Q: How can an antibody cover exposed hydrophobic side chains while satisfying the polar groups mixed in among them? That is the problem at this site on a Streptococcus DNA-binding protein, possibly just one domain of it.

The target sequence is: MNIKYISVENSIAEWADKKGILKRWDGLNQYTLSRWIKEMRENRTFSMYVINPTHKLVFINLEGFESFLRW

The starting antibody Fv is: VH: QVQLVQSGGEVKKPGASVKVSCKASGYNIALYLVSWVRQAPGQGLEWMGWIFAFINVTNYEQKFQGRVTMTTDTSTGTAYMELRSLTSDDTAVYYCARVRVNVGGIVQPNVMDVWGQGTTVTVSS VL: DIQLTQSPDSLAVSLGERATINCKSSQSLFLPDAGKNALAWYQQKPGQPPKLLIYWASTRESGVPDRFSGSGSGTDFTLTISSLQAEDVAVYYCQQYYDDDYTFGGGTKVDIK

Modelled complex:
Amino acid sequence: MNIKYISVENSIAEWADKKGILKRWDGLNQYTLSRWIKEMRENRTFSMYVINPTHKLVFINLEGFESFLRW
Amino acid sequence: QVQLVQSGGEVKKPGASVKVSCKASGYNIALYLVSWVRQAPGQGLEWMGWIFAFINVTNYEQKFQGRVTMTTDTSTGTAYMELRSLTSDDTAVYYCARVRVNVGGIVQPNVMDVWGQGTTVTVSS
Amino acid sequence: DIQLTQSPDSLAVSLGERATINCKSSQSLFLPDAGKNALAWYQQKPGQPPKLLIYWASTRESGVPDRFSGSGSGTDFTLTISSLQAEDVAVYYCQQYYDDDYTFGGGTKVDIK
């Protein structure tokens, strides 16, 4: 899997929804992202980086996601 | 003690705007949604939208899209709802309410567990 | 859009008798990940804001008397007041939080007969 970060210019958000994550990590697919979000939810170190304002919306902390990828 | 205290009632003319404030005390307003709900005289509850200040996200009901702006000043713990281009159909009591969000794997009901006292807005021609 | 239809529009019940309020959703409110139905009930007395009574269809909010109970699943939900008290005179609303856009039922006014 060839995934690399793409900086989104003029973005000031430290949180992104799934679409925002997929834009920033070229080559990352929706299935892999969904699996990683689940892993982050279940891991005490990363669970605070996953927030659901509603049951259908999920937002992920960008710095937390980068840390998870390096874990 | 957790509470939401809203600004006082207002009388407006058609075409004007109104901005209602909702001050939170006893908790961090940024960590919850603030939902806005209105109720016309003798009518039911109508959801208008919510704002989540922690990640700066808003969601407006389709009917109000383009006419409503919801904001939060986290330094004062105050949420605001501005409704523009008022008509007599906008005469109502406007409520703010706190809504829980989910963090991590903990599942919470997204219910309005604390309500403000309401702000009466009257739009008269 | 999820529509919630309450019935009846109004209800008169003798003190100490049972009041039953129905709420029907245009689609299922069951959240598989939560294992629960995303439905709440609120009570609104004249001149007051709504007050949360029930969430997850059947769970009482803290401080709500035992005479209030919620039941149902999927699309059909019921609020029951097992023994109506004078202070229970109010309008009752169901609300869905299955979607990002919340929806209220039209309300059911409960009076003493």

A: All structures and binding effects here are computed, with no experimental measurement behind them. H: and L: mark the antibody's heavy and light chains, each numbered sequentially, and target residues have no prefix. Each trial is compared with the template, the best design so far.

Q: What do H:F52V and L:L31N do? The CDR-H2 phenylalanine lies against I51 and P53, and the CDR-L1 leucine against H55.

A: The pair is predicted to diminish binding. No reliable placement emerges, so the new contacts are unknown. Lost hydrophobic surface could be responsible, at either position.

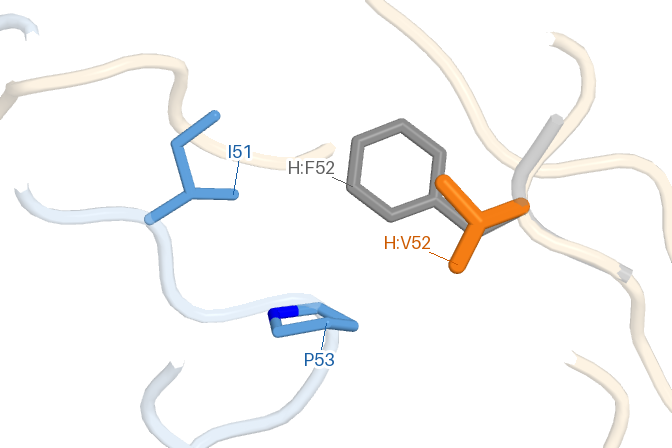
H:F52V is overlaid on the earlier pose near I51 and P53, with the old side chain gray, the new one orange and target residues blue. Throughout, dashed lines are the polar contacts of just the one model drawn; only those that persist from model to model count as bonds in the text.

Q: In CDR-H3, H:V103 rests on I51. What happens with H:V103P?

A: Predicted affinity is about unchanged. Proline only grazes V50 and I51, and H:G104 loses its backbone hydrogen bond with S47. Why these losses are tolerated is unclear.

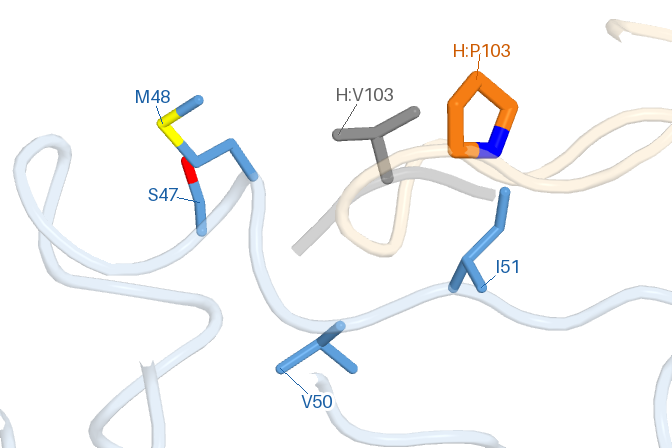
H:V103P is shown with S47, M48, V50 and I51.

Q: H:N110 touches H55 and hydrogen-bonds to it. How does H:N110F fare?

A: It comes out level in the prediction. The ring covers P53, T54 and H55, and H:G104 gains a bond to R41, while H:Q108 and L:W56 lose H55. New packing may offset the lost contacts. The starting design remains the template.

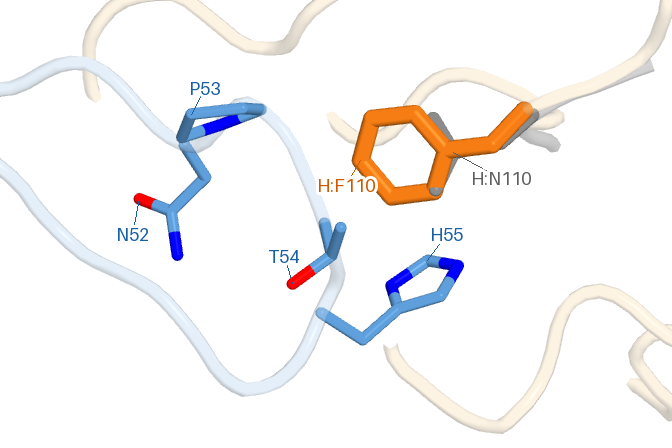
H:N110F is shown with N52, P53, T54 and H55.

Q: What about H:N102S with L:D100T? The asparagine touches N52 and pairs with its backbone. The CDR-L3 aspartate hydrogen-bonds to T54 and contacts both T54 and L57.

A: The modelled interface improves, and both mutations enter the template. Serine keeps the backbone pairing, threonine keeps its hold on T54 but leaves L57, and H:G104 gains a bond to R41. Removing a partly buried charge may help, though neither mutation can be credited alone.

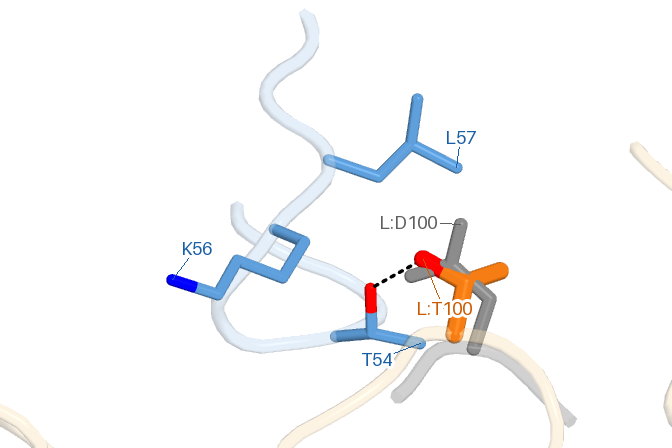
L:D100T is shown with T54, K56 and L57.

Q: H55 is hydrogen-bonded by the H:Q108 backbone and flanked by L:W56 of CDR-L2. What follows from H:Q108H plus L:W56T?

A: Predicted affinity falls. Neither new residue keeps a lasting target contact, the pose moves, and H:N110 stops packing against H55. Together they probably dismantle the histidine's surroundings.

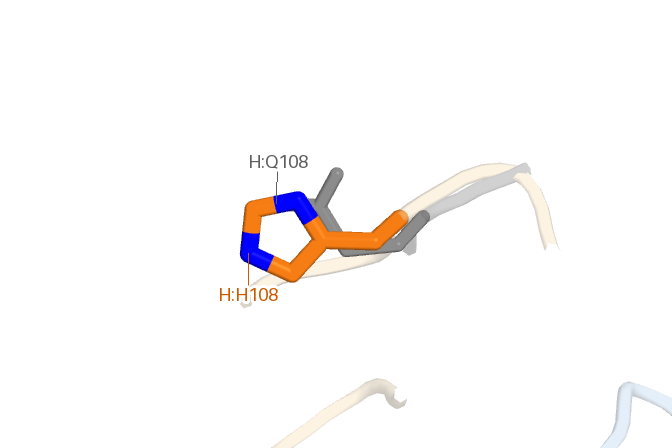
H:Q108H is shown with the old binder overlaid on the new pose and no target residue close enough to draw.

Q: And H:Q108G alone, given that this glutamine reaches H55 through its backbone?

A: It is a poorer predicted binder. The bond survives, H:N110 gains one to the P53 backbone, and L:Y97 meets H55, so contacts don't explain the result. Glycine may make the loop too flexible.

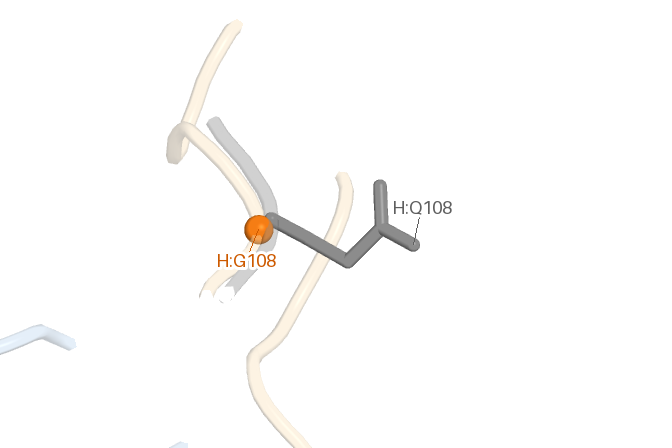
H:Q108G is shown with no target residue close enough to draw.

Q: H:G105 just brushes R41, and L:L31 leans on H55. How do H:G105S and L:L31Y compare?

A: They come out behind in the prediction. Serine still skims R41, tyrosine contacts H55 and bonds to its backbone, and L:Y97 also reaches H55. The contacts offer no explanation, though the loop may need a conformation that glycine adopts more easily.

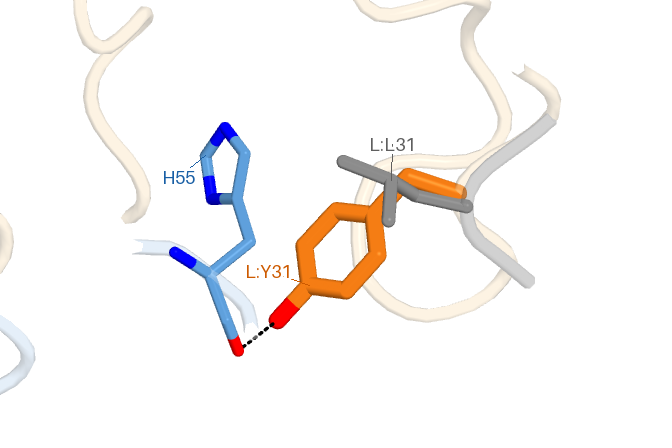
L:L31Y is shown beside H55, with the old binder overlaid on the new pose.

Q: What does H:V103D do where valine meets I51?

A: The modelled interface deteriorates. Aspartate finds no stable partner, and although L:Y97 gains H55, the loop loses its links from H:V101 to P53, H:S102 to N52 and H:G104 to R41. Unlike valine or proline, a carboxylate probably pays too much to shed water beside I51.

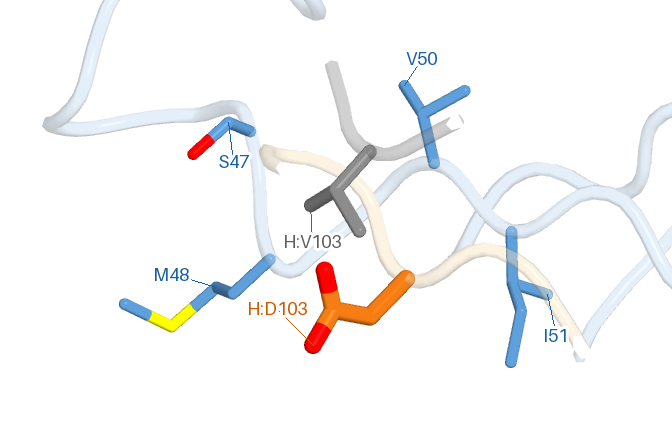
H:V103D is shown with S47, M48, V50 and I51.

Q: H:S102 pairs with the N52 backbone, and L:T100 touches and hydrogen-bonds to T54. What comes of H:S102N with L:T100Y?

A: This combination is predicted to diminish binding. Asparagine keeps the pairing and adds a bond to H55. Tyrosine spreads over M1, T54 and L57, and contacts appear elsewhere with K4, I6 and H55. The T54 hydrogen bond is gone, however, and may matter more than these gains.

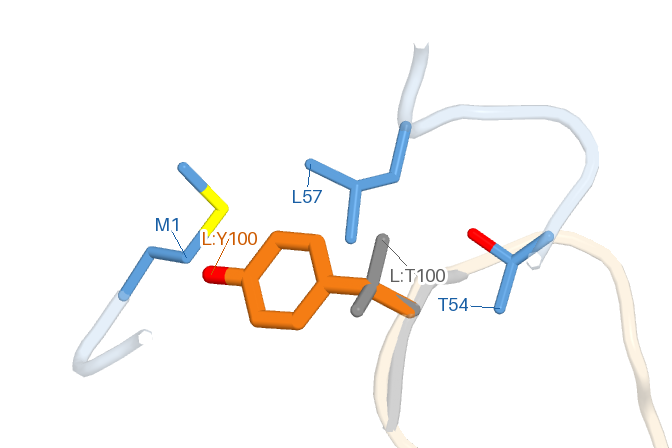
L:T100Y is shown with M1, T54 and L57, with the old binder overlaid on the new pose.

Q: How about H:I55F and H:P109E? The isoleucine sits against W15 and F59, while the proline hardly reaches H55.

A: Predicted affinity falls sharply, and the antibody cannot be placed with confidence. The larger ring may crowd the target's aromatics, or losing proline may unsettle CDR-H3.

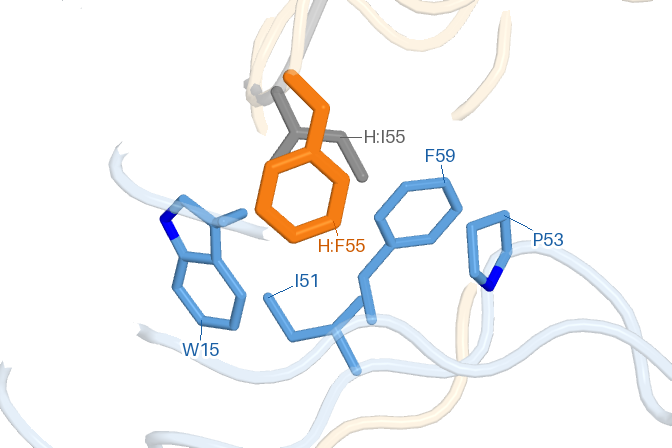
H:I55F is overlaid on the earlier pose near W15, I51, P53 and F59.

Q: Nearby, H:V57 contacts F59. What is the effect of H:V57M?

A: Predicted binding holds steady, and valine stays. Methionine reaches L57 as well as F59, but H:W50 loses P53, which may cancel the gain.

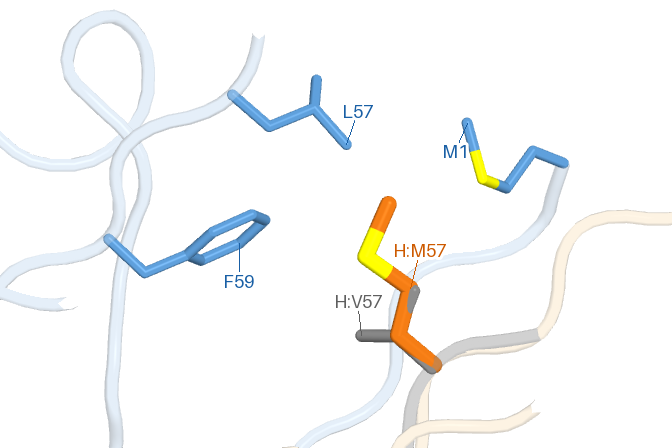
H:V57M is shown with M1, L57 and F59, with the old binder overlaid on the new pose.

Q: Does H:S102T make a difference where serine pairs with the N52 backbone?

A: The prediction shows essentially none, so serine stays. Threonine retains the pairing and adds packing against N52, suggesting that the main chain does most of the work here.

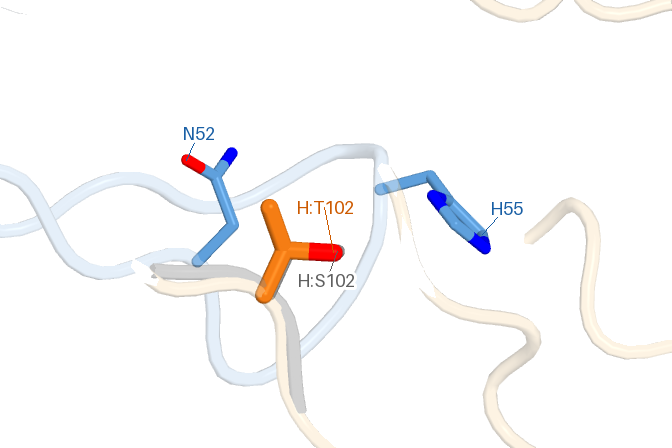
H:S102T is shown with N52 and H55, with the old binder overlaid on the new pose.

Q: H:W50 in CDR-H2 spans P53, T54 and L57. What happens with H:W50N?

A: The variant comes out behind in the prediction. Asparagine scarcely reaches T54. L:T100 picks up L57, but H:G104 loses its R41 bond and H:N110 its packing against H55. A small amide probably cannot replace the indole's broad surface.

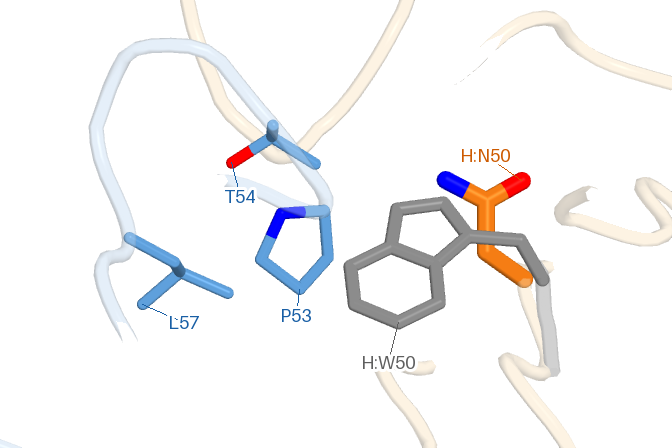
H:W50N is shown with P53, T54 and L57.

Q: H:R100 in CDR-H3 has no persistent target contact. What does H:R100P do?

A: It is predicted to boost binding and joins the template. Proline makes no lasting contact either, so the effect seems indirect. It may stiffen the loop in a useful shape, or remove a charge unsuited to this basic target.

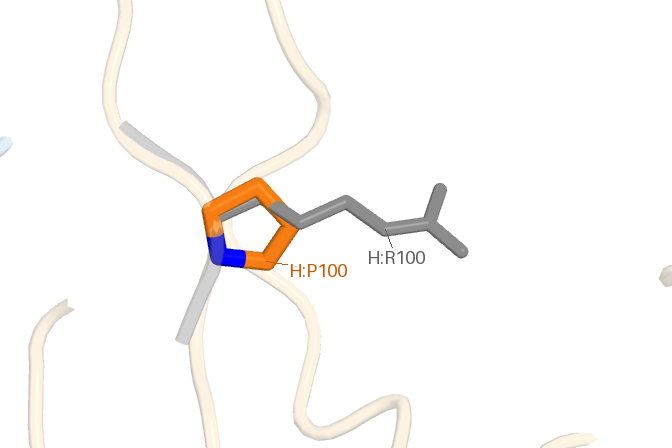
H:R100P is shown with no target residue close enough to draw.

Q: What about H:S102H with H:V103L, where serine pairs with N52 and valine rests on I51?

A: The modelled interface deteriorates severely. Leucine contacts M48 and I51, and H:V101 gains I51, but histidine only grazes I51 and N52, and the backbone pairing disappears. The combined bulk may push the two main chains apart.

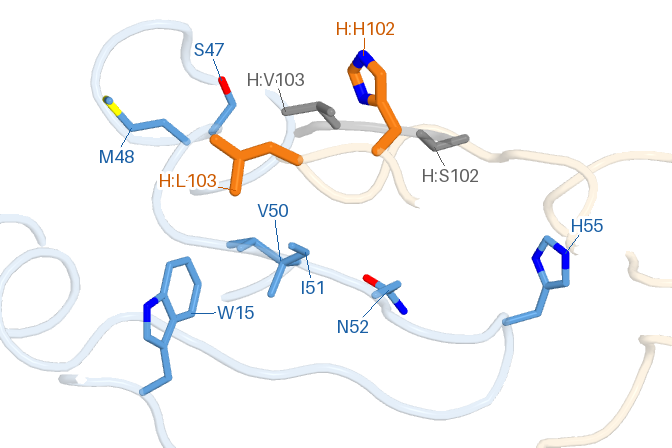
H:S102H and H:V103L are shown with W15, S47, M48, V50, I51, N52 and H55.

Q: The H:Q108 backbone still bonds to H55. How does H:Q108G fare in this proline-bearing template?

A: Predicted affinity falls here too. The bond again persists, hinting that glutamine supports the loop's shape.

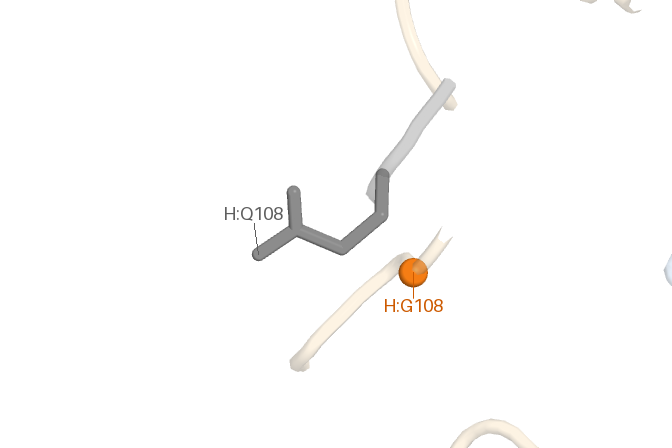
H:Q108G is shown in the updated template, with no target residue close enough to draw.

Q: In CDR-L3, L:Y102 lightly brushes P53 and T54. What follows from L:Y102F?

A: It comes out ahead in the prediction and becomes the template. Phenylalanine settles against T54, where L:T100 gives up its packing. H:N110 shifts a hydrogen bond from the H55 backbone to that of P53 and stops packing against H55. Dropping the hydroxyl probably lets the ring sit closer without burying a polar group.

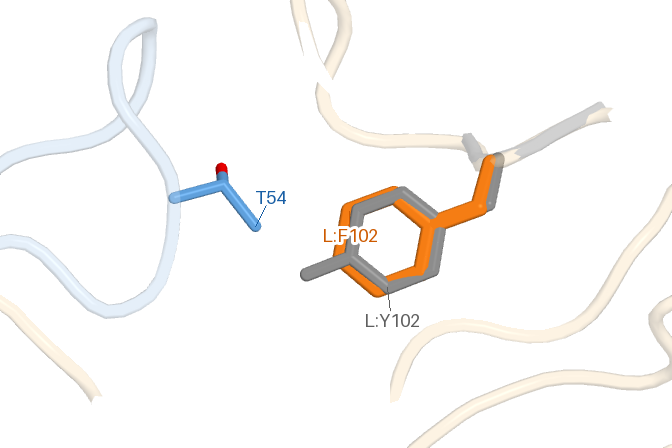
L:Y102F is shown beside T54, with the old binder overlaid on the new pose.

Q: H:F52 covers I51 and P53, while H:N110 hydrogen-bonds to H55 and the P53 backbone. What do H:F52D and H:N110D do?

A: They make a poorer predicted binder. H:D110 contacts T54 and bonds to both the side chain and backbone of H55, and H:I55 gains P53, but H:D52 hardly meets I51 or P53. Replacing aromatic cover with charge is a plausible cause, though the mutations are not separated.

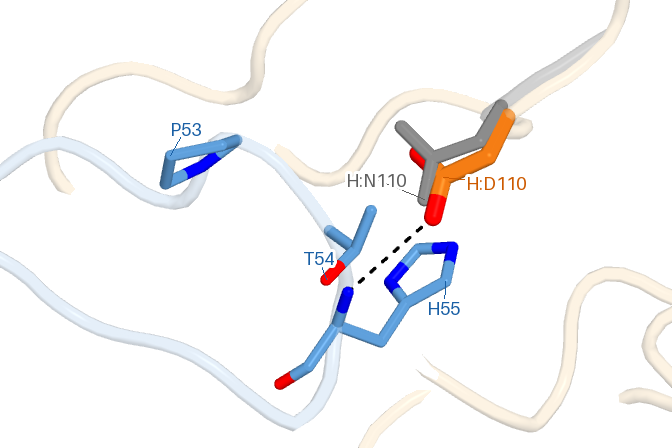
H:N110D is shown with P53, T54 and H55.

Q: Which design is best overall?

A: The one carrying H:R100P, H:N102S, L:D100T and L:Y102F. It is a far better predicted binder than the start, with a confidently modelled interface.

Its sequence is: VH: QVQLVQSGGEVKKPGASVKVSCKASGYNIALYLVSWVRQAPGQGLEWMGWIFAFINVTNYEQKFQGRVTMTTDTSTGTAYMELRSLTSDDTAVYYCARVPVSVGGIVQPNVMDVWGQGTTVTVSS VL: DIQLTQSPDSLAVSLGERATINCKSSQSLFLPDAGKNALAWYQQKPGQPPKLLIYWASTRESGVPDRFSGSGSGTDFTLTISSLQAEDVAVYYCQQYYDTDFTFGGGTKVDIK

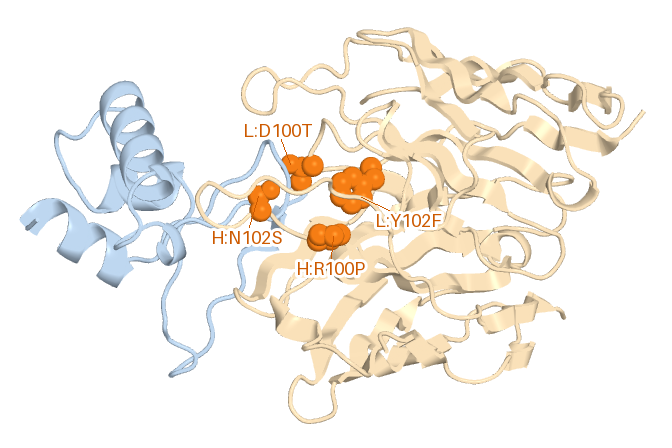
The final complex is shown with the target pale blue, the binder pale orange and changed side chains as orange spheres.

Q: What does this target want from a binder?

A: The predictions favor hydrophobic cover from CDR-H2: H:W50 over P53, T54 and L57, H:F52 and H:F54 around I51, and aliphatic H:I55 and H:V57 against F59. CDR-H3 supplies backbone bonds to R41, S47, V50 and N52, and does well with proline at H:100, serine or threonine at H:102, a compact nonpolar residue at H:103, and its glycines kept.

Around H55, they favor retaining H:Q108, L:L31 and L:W56, while H:110 accepts asparagine or phenylalanine. T54 suits a small hydrogen-bonding residue at L:100 and a nonpolar ring at L:102.

They disfavor charge beside I51, a small polar replacement for H:W50, glycine at H:108, and combined bulk at H:102 and H:103. Extra contacts alone do not ensure better predicted binding, especially when they come at the cost of backbone pairing.